The surface that the antibody Fv covered on its target, a bacterial HicA family toxin from a type II toxin-antitoxin system, consisted mostly of two loop segments, with one strand lysine and one helix valine. It mixed hydrophobic and aromatic side chains with serines and basic residues.

Target sequence: MPKKIRELIRELGNSGFYEISRAGKGSHRKFAHLNYSGSVTVSGNPSDDAKPYQEKQVRIASEVTKS

Starting Fv: VH: QVQLVQSGAEVKKPGSSVKVSCKASGGILRNLTIGWVRQAPGQGLEWVGSVKLITGTTNYARKFQGRVTITADKSSNIAYMELTSLRFEDTAVYYCARDLLLPDDETGRDIILTIPVWGQGTTVTVSS VL: QSALTQPPSASGSPGQSVTISCTGTYNSNGDRGYVSWYQQHAGKVPKLMIFEDNRRTSGVPDRFSGSKSGNTASLTVSGLQAEDEADYYCSSSGSGGTTLVFGGGTKLTVL

Backbone model:
Amino acid sequence: MPKKIRELIRELGNSGFYEISRAGKGSHRKFAHLNYSGSVTVSGNPSDDAKPYQEKQVRIASEVTKS
Amino acid sequence: QVQLVQSGAEVKKPGSSVKVSCKASGGILRNLTIGWVRQAPGQGLEWVGSVKLITGTTNYARKFQGRVTITADKSSNIAYMELTSLRFEDTAVYYCARDLLLPDDETGRDIILTIPVWGQGTTVTVSS
Amino acid sequence: QSALTQPPSASGSPGQSVTISCTGTYNSNGDRGYVSWYQQHAGKVPKLMIFEDNRRTSGVPDRFSGSKSGNTASLTVSGLQAEDEADYYCSSSGSGGTTLVFGGGTKLTVL
């Protein structure tokens, strides 16, 4: 069962990721974490179904930033 | 969670060169950027330059252009900073640091957001 | 390369607030840089306190706050405590964002 984009954003937030102000336009939102190399870009409306690559990207980012 | 461990202190003569190493371990090592910052005794912090470990891409502060070479060995996750033609004024603590980058969609370049992780520092003393 | 200007010193008594300025946060192309603040106690490595202008790192008390308006960033330390005595450095992205510039540093004394 695919997750919603808002669920992915919540998972990022629960892992300590924050949305970067002054970055991205439209539906592309960028998230950073001090312990994560790079950023995570999440596209799509919060109510949309996430694509498999988005779920994987967020899962990996969340796992590697857990203590 | 990434940890940076630097090589030991160096004493060098004017006109010689020094090469300081910085090994990254722990945490996520993919796509790391290692920066170098120095601090002369009683002075402030100076950014020297950086290298992306995977690509070897470098950026240097203008002040050090031509005298510094920053390299990476991606197989071992070690970055190196070599400073040549040493002067007494190069006496300083040299820190490696992990830079956190943010891709800029407009330029396609990475912006340095902040420096969250610092190595322990390597004292380089230039003395006759 | 852009220069960042900080006052060389600042002071306050325990319990008071002190604000340290950092001017020149626009790079040479007029782009706004992301501002960070670092605390360095004597003989220690710098510690990141504030990043992206006003975000505290984990474990930094909320009495440390950052702000930015125009070309000037500010670090405010409220409720001063003896352990806040340290050197404080701001940083901002340099030209094109690919370099970094530090301010000259501010020595904060708690009276």

The structures and binding effects described here were a prediction model's plausible estimates, and none was measured. Residues are numbered sequentially along each chain, and binder residues are labeled heavy or light. Each variant was made from the incumbent, the best design up to that point.

## Variant 1: heavy 98, light 34

Heavy Arg98Gln with light Tyr34Asp was disfavored by the calculation. The pair removed a positive charge from CDR-H3 and exchanged a CDR-L1 ring for a carboxylate. Neither the starting design nor this variant could be placed reliably on the target, so contacts offered no explanation.

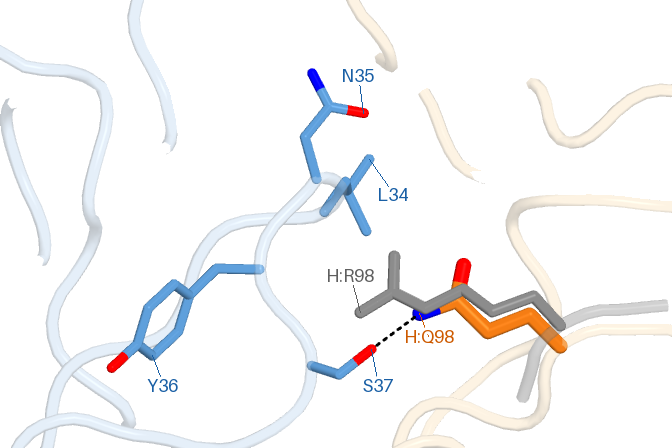
Heavy Arg98Gln near target Leu34, Asn35, Tyr36 and Ser37, with the old side chain gray, the new one orange and target residues blue. Throughout, dashed lines are the polar contacts of just the one model drawn; some don't hold up in repeat predictions, and the text doesn't count them.

## Variant 2: heavy 28, light 32

Heavy Ile28Thr and light Arg32Tyr left predicted affinity about the same. A smaller, polar side chain in CDR-H1 and a neutral ring in CDR-L1 still gave no dependable binding orientation.

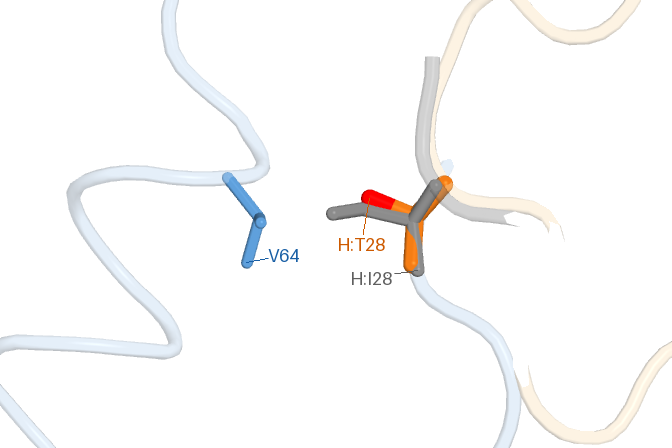
Heavy Ile28Thr with target Val64.

## Variant 3: light 33

Light Gly33Asp was neither favored nor disfavored. It added a negative charge to CDR-L1, but the docking stayed uncertain, and the starting design remained the incumbent.

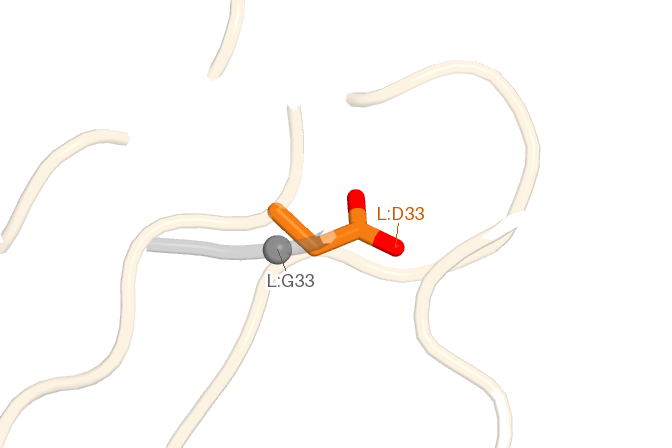
Light Gly33Asp, with no target residue near enough to draw.

## Variant 4: heavy 102

Heavy Leu102Phe was predicted to stabilize the complex greatly. The Fv now took a defined position, with the CDR-H3 phenylalanine against target Ile20, Ala23 and Lys30. Two nonpolar side chains and the hydrocarbon stem of a lysine plausibly made a good seat for a broad, flat ring. This variant became the incumbent.

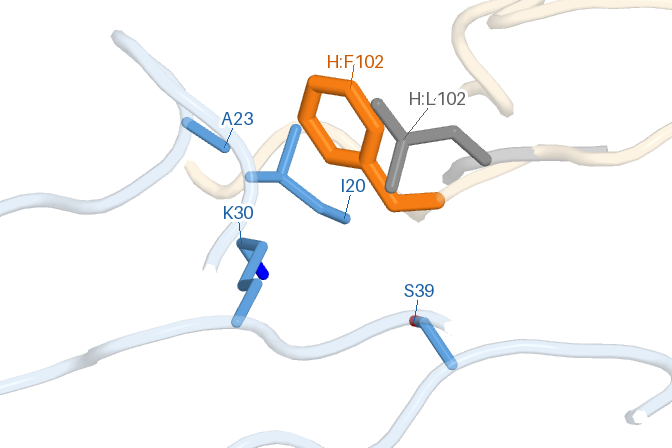
Heavy Leu102Phe among target Ile20, Ala23, Lys30 and Ser39.

## Variant 5: heavy 103, light 33

With heavy Pro103Tyr and light Gly33Asp, predicted affinity increased. In CDR-H3, the tyrosine kept the backbone hydrogen bond that proline had made to target Lys30. Light Gly33 had grazed target Arg22, whereas the aspartate made no consistent contact. Elsewhere, heavy Glu106 lost its packing against target Lys25, and light Glu52 its hydrogen bond to target Tyr18. These contacts did not explain the gain, and neither substitution could be credited alone. Both were carried forward.

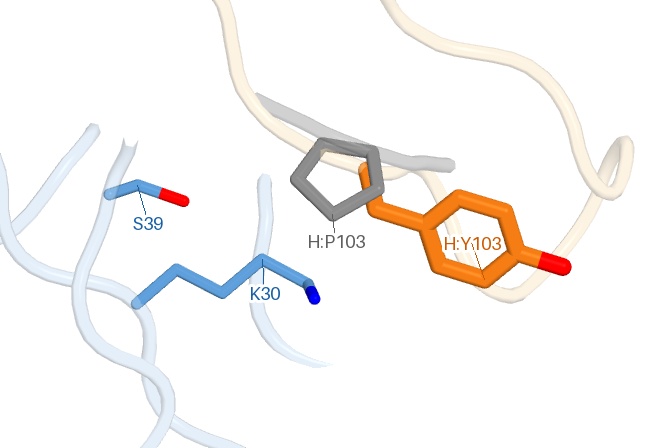
Heavy Pro103Tyr beside target Lys30 and Ser39.

## Variant 6: heavy 102

The reversion heavy Phe102Leu was disfavored by the calculation. Leucine reached the same target residues, Ile20, Ala23 and Lys30, suggesting that the ring filled this site better. Heavy Asp105 gained contacts with target Gly24 and Lys25, and light Glu52 shifted its packing from target Tyr18 to Ile20, without making up the difference. Phenylalanine stayed.

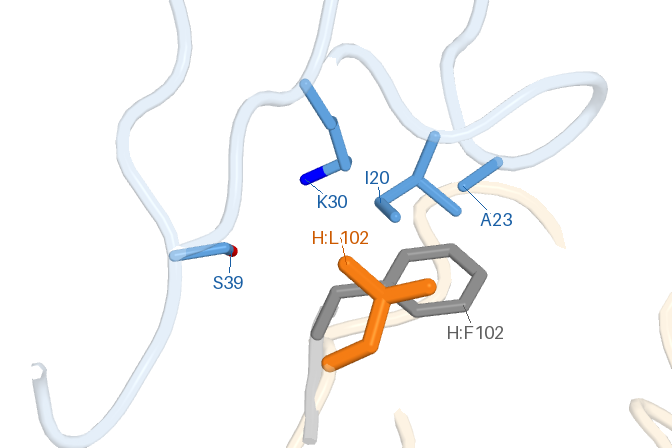
Heavy Phe102Leu with target Ile20, Ala23, Lys30 and Ser39.

## Variant 7: heavy 100 and 113

Heavy Leu100Arg with heavy Leu113Glu was predicted to destabilize the complex severely. These CDR-H3 leucines had rested against target Leu34 and Ile20, respectively, and the variant no longer docked reliably. Burying charges against nonpolar side chains sacrifices their hydration, a likely reason for the loss, although the two effects were not separated.

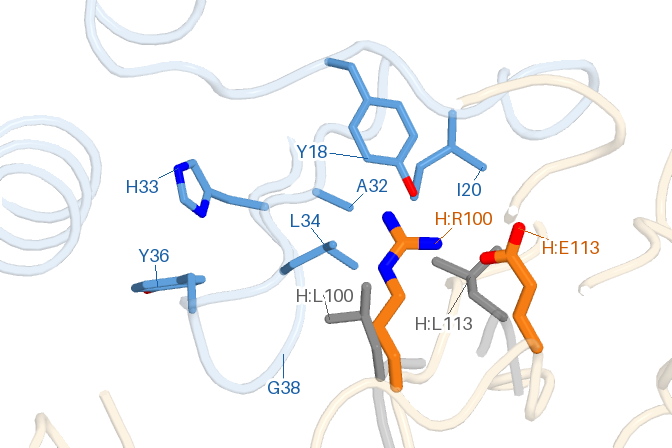
Heavy Leu100Arg and Leu113Glu laid onto the incumbent's pose, near target residues including Ile20, His33 and Leu34.

## Variant 8: heavy 30, light 34

Heavy Arg30Lys and light Tyr34Lys sharply decreased predicted affinity. Light Tyr34 had packed against target Ile20 and hydrogen-bonded to the backbone of target Ser21. Lysine still bonded to that serine but lost the packing, and light Glu52 lost both its bonds to the same serine. In CDR-H1, the backbone hydrogen bond from heavy residue 30 to target Ser37 dwindled to a marginal contact. These losses probably outweighed a new bond from heavy Arg98 to the backbone of target Tyr36.

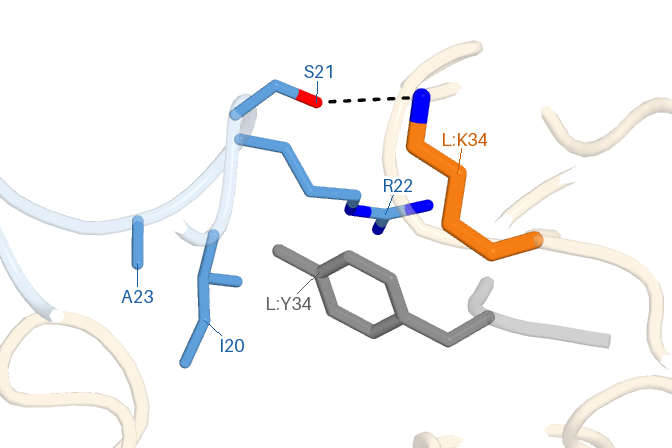
Light Tyr34Lys beside target Ile20, Ser21, Arg22 and Ala23.

## Variant 9: heavy 32

Heavy Leu32Gly was predicted to destabilize the complex. Both residues only brushed target Ser37, but the backbone hydrogen bond to that serine moved from heavy Arg30 to heavy Ile28. Direct contacts explained little, though glycine may have loosened CDR-H1.

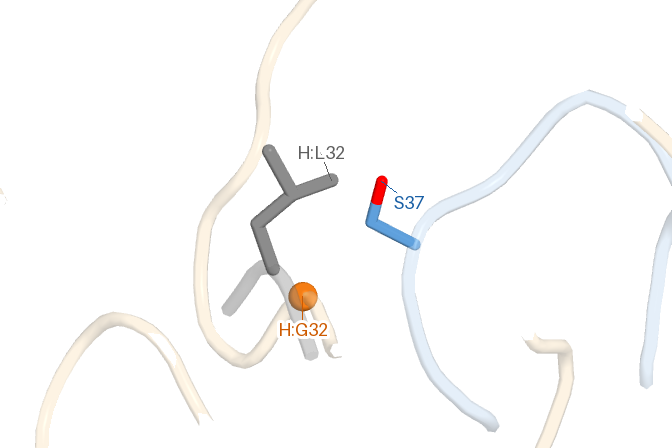
Heavy Leu32Gly near target Ser37.

## Variant 10: light 31

Light Asp31Thr made no appreciable difference to predicted affinity. The CDR-L1 aspartate had packed against target Arg22 and bonded to it through its own backbone, while threonine held no lasting contact. Those interactions seemed dispensable, but the substitution was not kept.

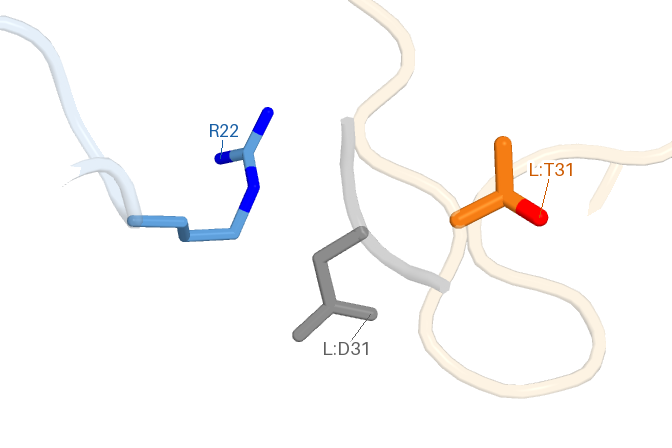
Light Asp31Thr with target Arg22.

## Variant 11: light 32 and 57

Light Arg32Tyr with light Thr57Arg was favored by the calculation. Light Arg32 had skimmed target Arg22 and Ala23, and tyrosine skimmed only the former. In CDR-L2, the new arginine lay against target Leu34, as threonine had. Light Asp31 stopped packing against target Arg22. Less repulsion between arginines, or a longer side chain over the leucine, might have helped, but neither effect was isolated. Both substitutions entered the incumbent.

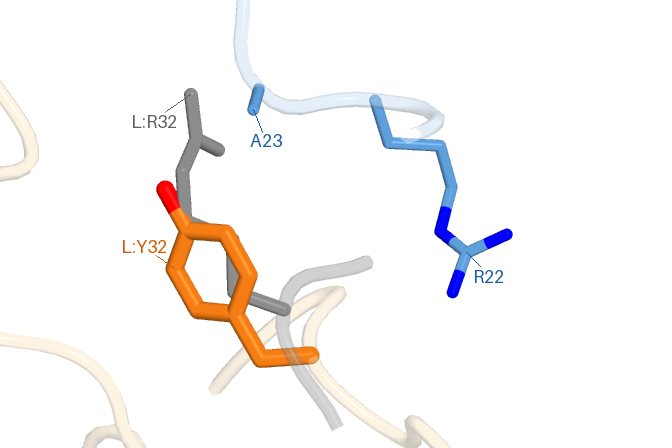
Light Arg32Tyr near target Arg22 and Ala23.

## Variant 12: heavy 102

When heavy Phe102Leu was repeated in the new incumbent, predicted affinity decreased steeply. Leucine again met target Ile20, Ala23 and Lys30. Heavy Leu100 lost its packing against target His33, while the light chain gained contacts with target Tyr18, Arg22 and Ala23. The preference for phenylalanine had thus held in different backgrounds, suggesting that fit mattered more than the list of neighbors.

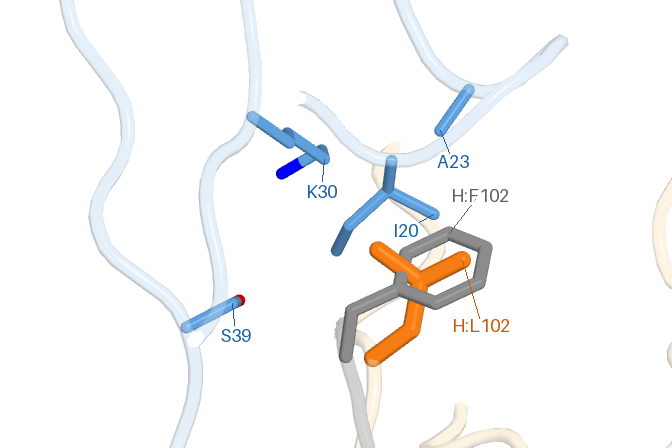
Heavy Phe102Leu amid target Ile20, Ala23, Lys30 and Ser39.

## Variant 13: heavy 98, light 52

Heavy Arg98Ser with light Glu52Leu was strongly disfavored by the calculation. The arginine had hydrogen-bonded to the backbone of target Leu34 and Tyr36, which serine was presumably too short to reach. In CDR-L2, leucine preserved glutamate's packing against target Tyr18 but could not replace its hydrogen bonds to the backbone and side chain of target Ser21. Polar anchors on both target loops vanished together, leaving each one's share unknown.

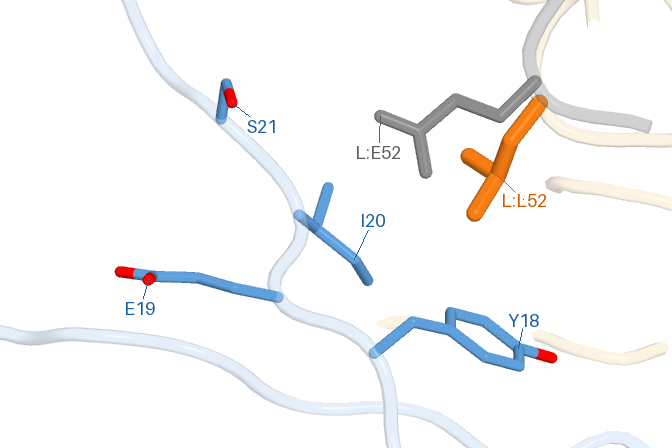
Light Glu52Leu beside target Tyr18, Glu19, Ile20 and Ser21.

## Variant 14: heavy 30, light 34

Heavy Arg30Leu and light Tyr34Gln decreased predicted affinity. Heavy Leu30 made a backbone hydrogen bond to target Ser37, which arginine had scarcely touched in this incumbent. Light Gln34 kept the bond to the backbone of target Ser21 but packed against that serine instead of target Ile20. As in variant 8, losing the ring's nonpolar contact was a plausible cause, though light residue 34 was never changed alone.

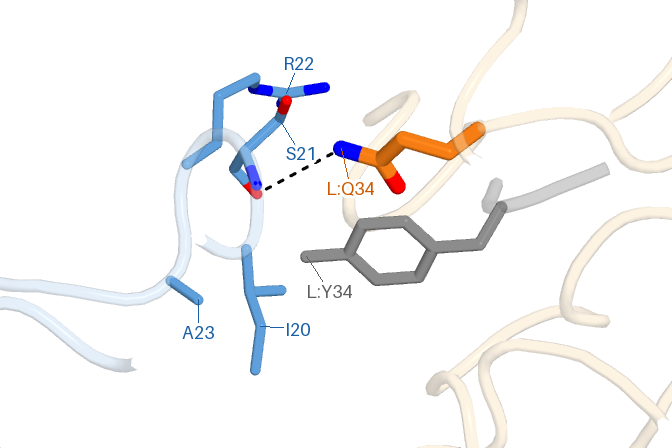
Light Tyr34Gln with target Ile20, Ser21, Arg22 and Ala23.

## Variant 15: heavy 100, light 55

Heavy Leu100Tyr with light Arg55Met was predicted to destabilize the complex greatly. Tyrosine kept leucine's packing against target His33 and Leu34, added target Ala32, and hydrogen-bonded to the target backbone at His33, Tyr36 and Gly38. In CDR-L2, methionine lay against target Tyr18, as arginine had. Other contacts also appeared, although light framework Leu48 parted from target Leu34. The contacts did not readily explain so large a loss, for which crowding by the ring or removal of the charge were possible causes.

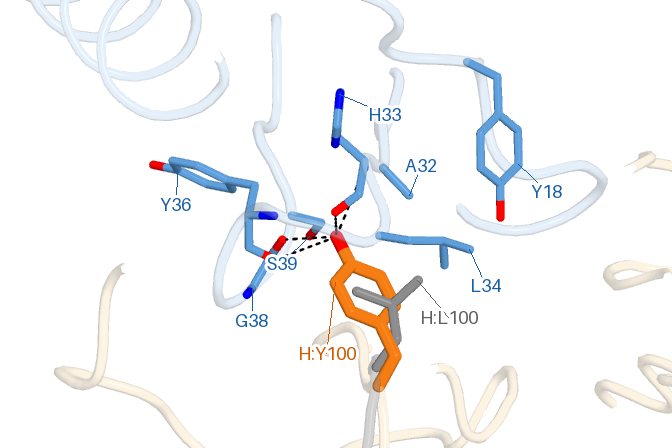
Heavy Leu100Tyr near target residues including Ala32, His33, Leu34, Tyr36 and Gly38.

## The resulting design and the target's preferences

The best design was variant 11, carrying heavy Leu102Phe and Pro103Tyr with light Arg32Tyr, Gly33Asp and Thr57Arg. The calculation strongly favored it over the start, with moderate confidence in its interface.

Final Fv: VH: QVQLVQSGAEVKKPGSSVKVSCKASGGILRNLTIGWVRQAPGQGLEWVGSVKLITGTTNYARKFQGRVTITADKSSNIAYMELTSLRFEDTAVYYCARDLLFYDDETGRDIILTIPVWGQGTTVTVSS VL: QSALTQPPSASGSPGQSVTISCTGTYNSNGDYDYVSWYQQHAGKVPKLMIFEDNRRRSGVPDRFSGSKSGNTASLTVSGLQAEDEADYYCSSSGSGGTTLVFGGGTKLTVL

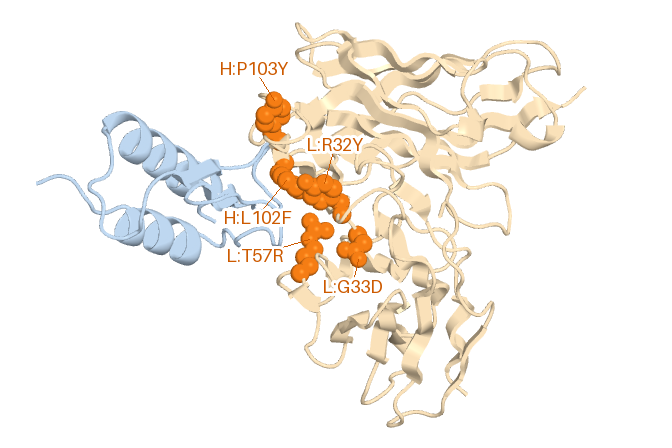
The final complex, with the target pale blue, the binder pale orange and side chains that differ from the start as orange spheres.

The predictions most clearly favored phenylalanine over leucine at heavy 102, against target Ile20, Ala23 and Lys30. Paired substitutions also suggested keeping leucines at heavy 100 and 113 and tyrosine at light 34, covering target Leu34 and Ile20. They likewise pointed to long polar side chains, heavy Arg98 and light Glu52, for hydrogen bonds to the target loops.

Acidic residues complemented the basic surface in the final model, where heavy Asp105, heavy Glu106 and light Asp33 formed salt bridges with target Lys30, Lys25 and Arg22, respectively, although the value of each bridge was not established. The predictions disfavored designs that put charges on the nonpolar patches, removed the polar anchors, placed glycine at heavy 32, or combined tyrosine at heavy 100 with methionine at light 55.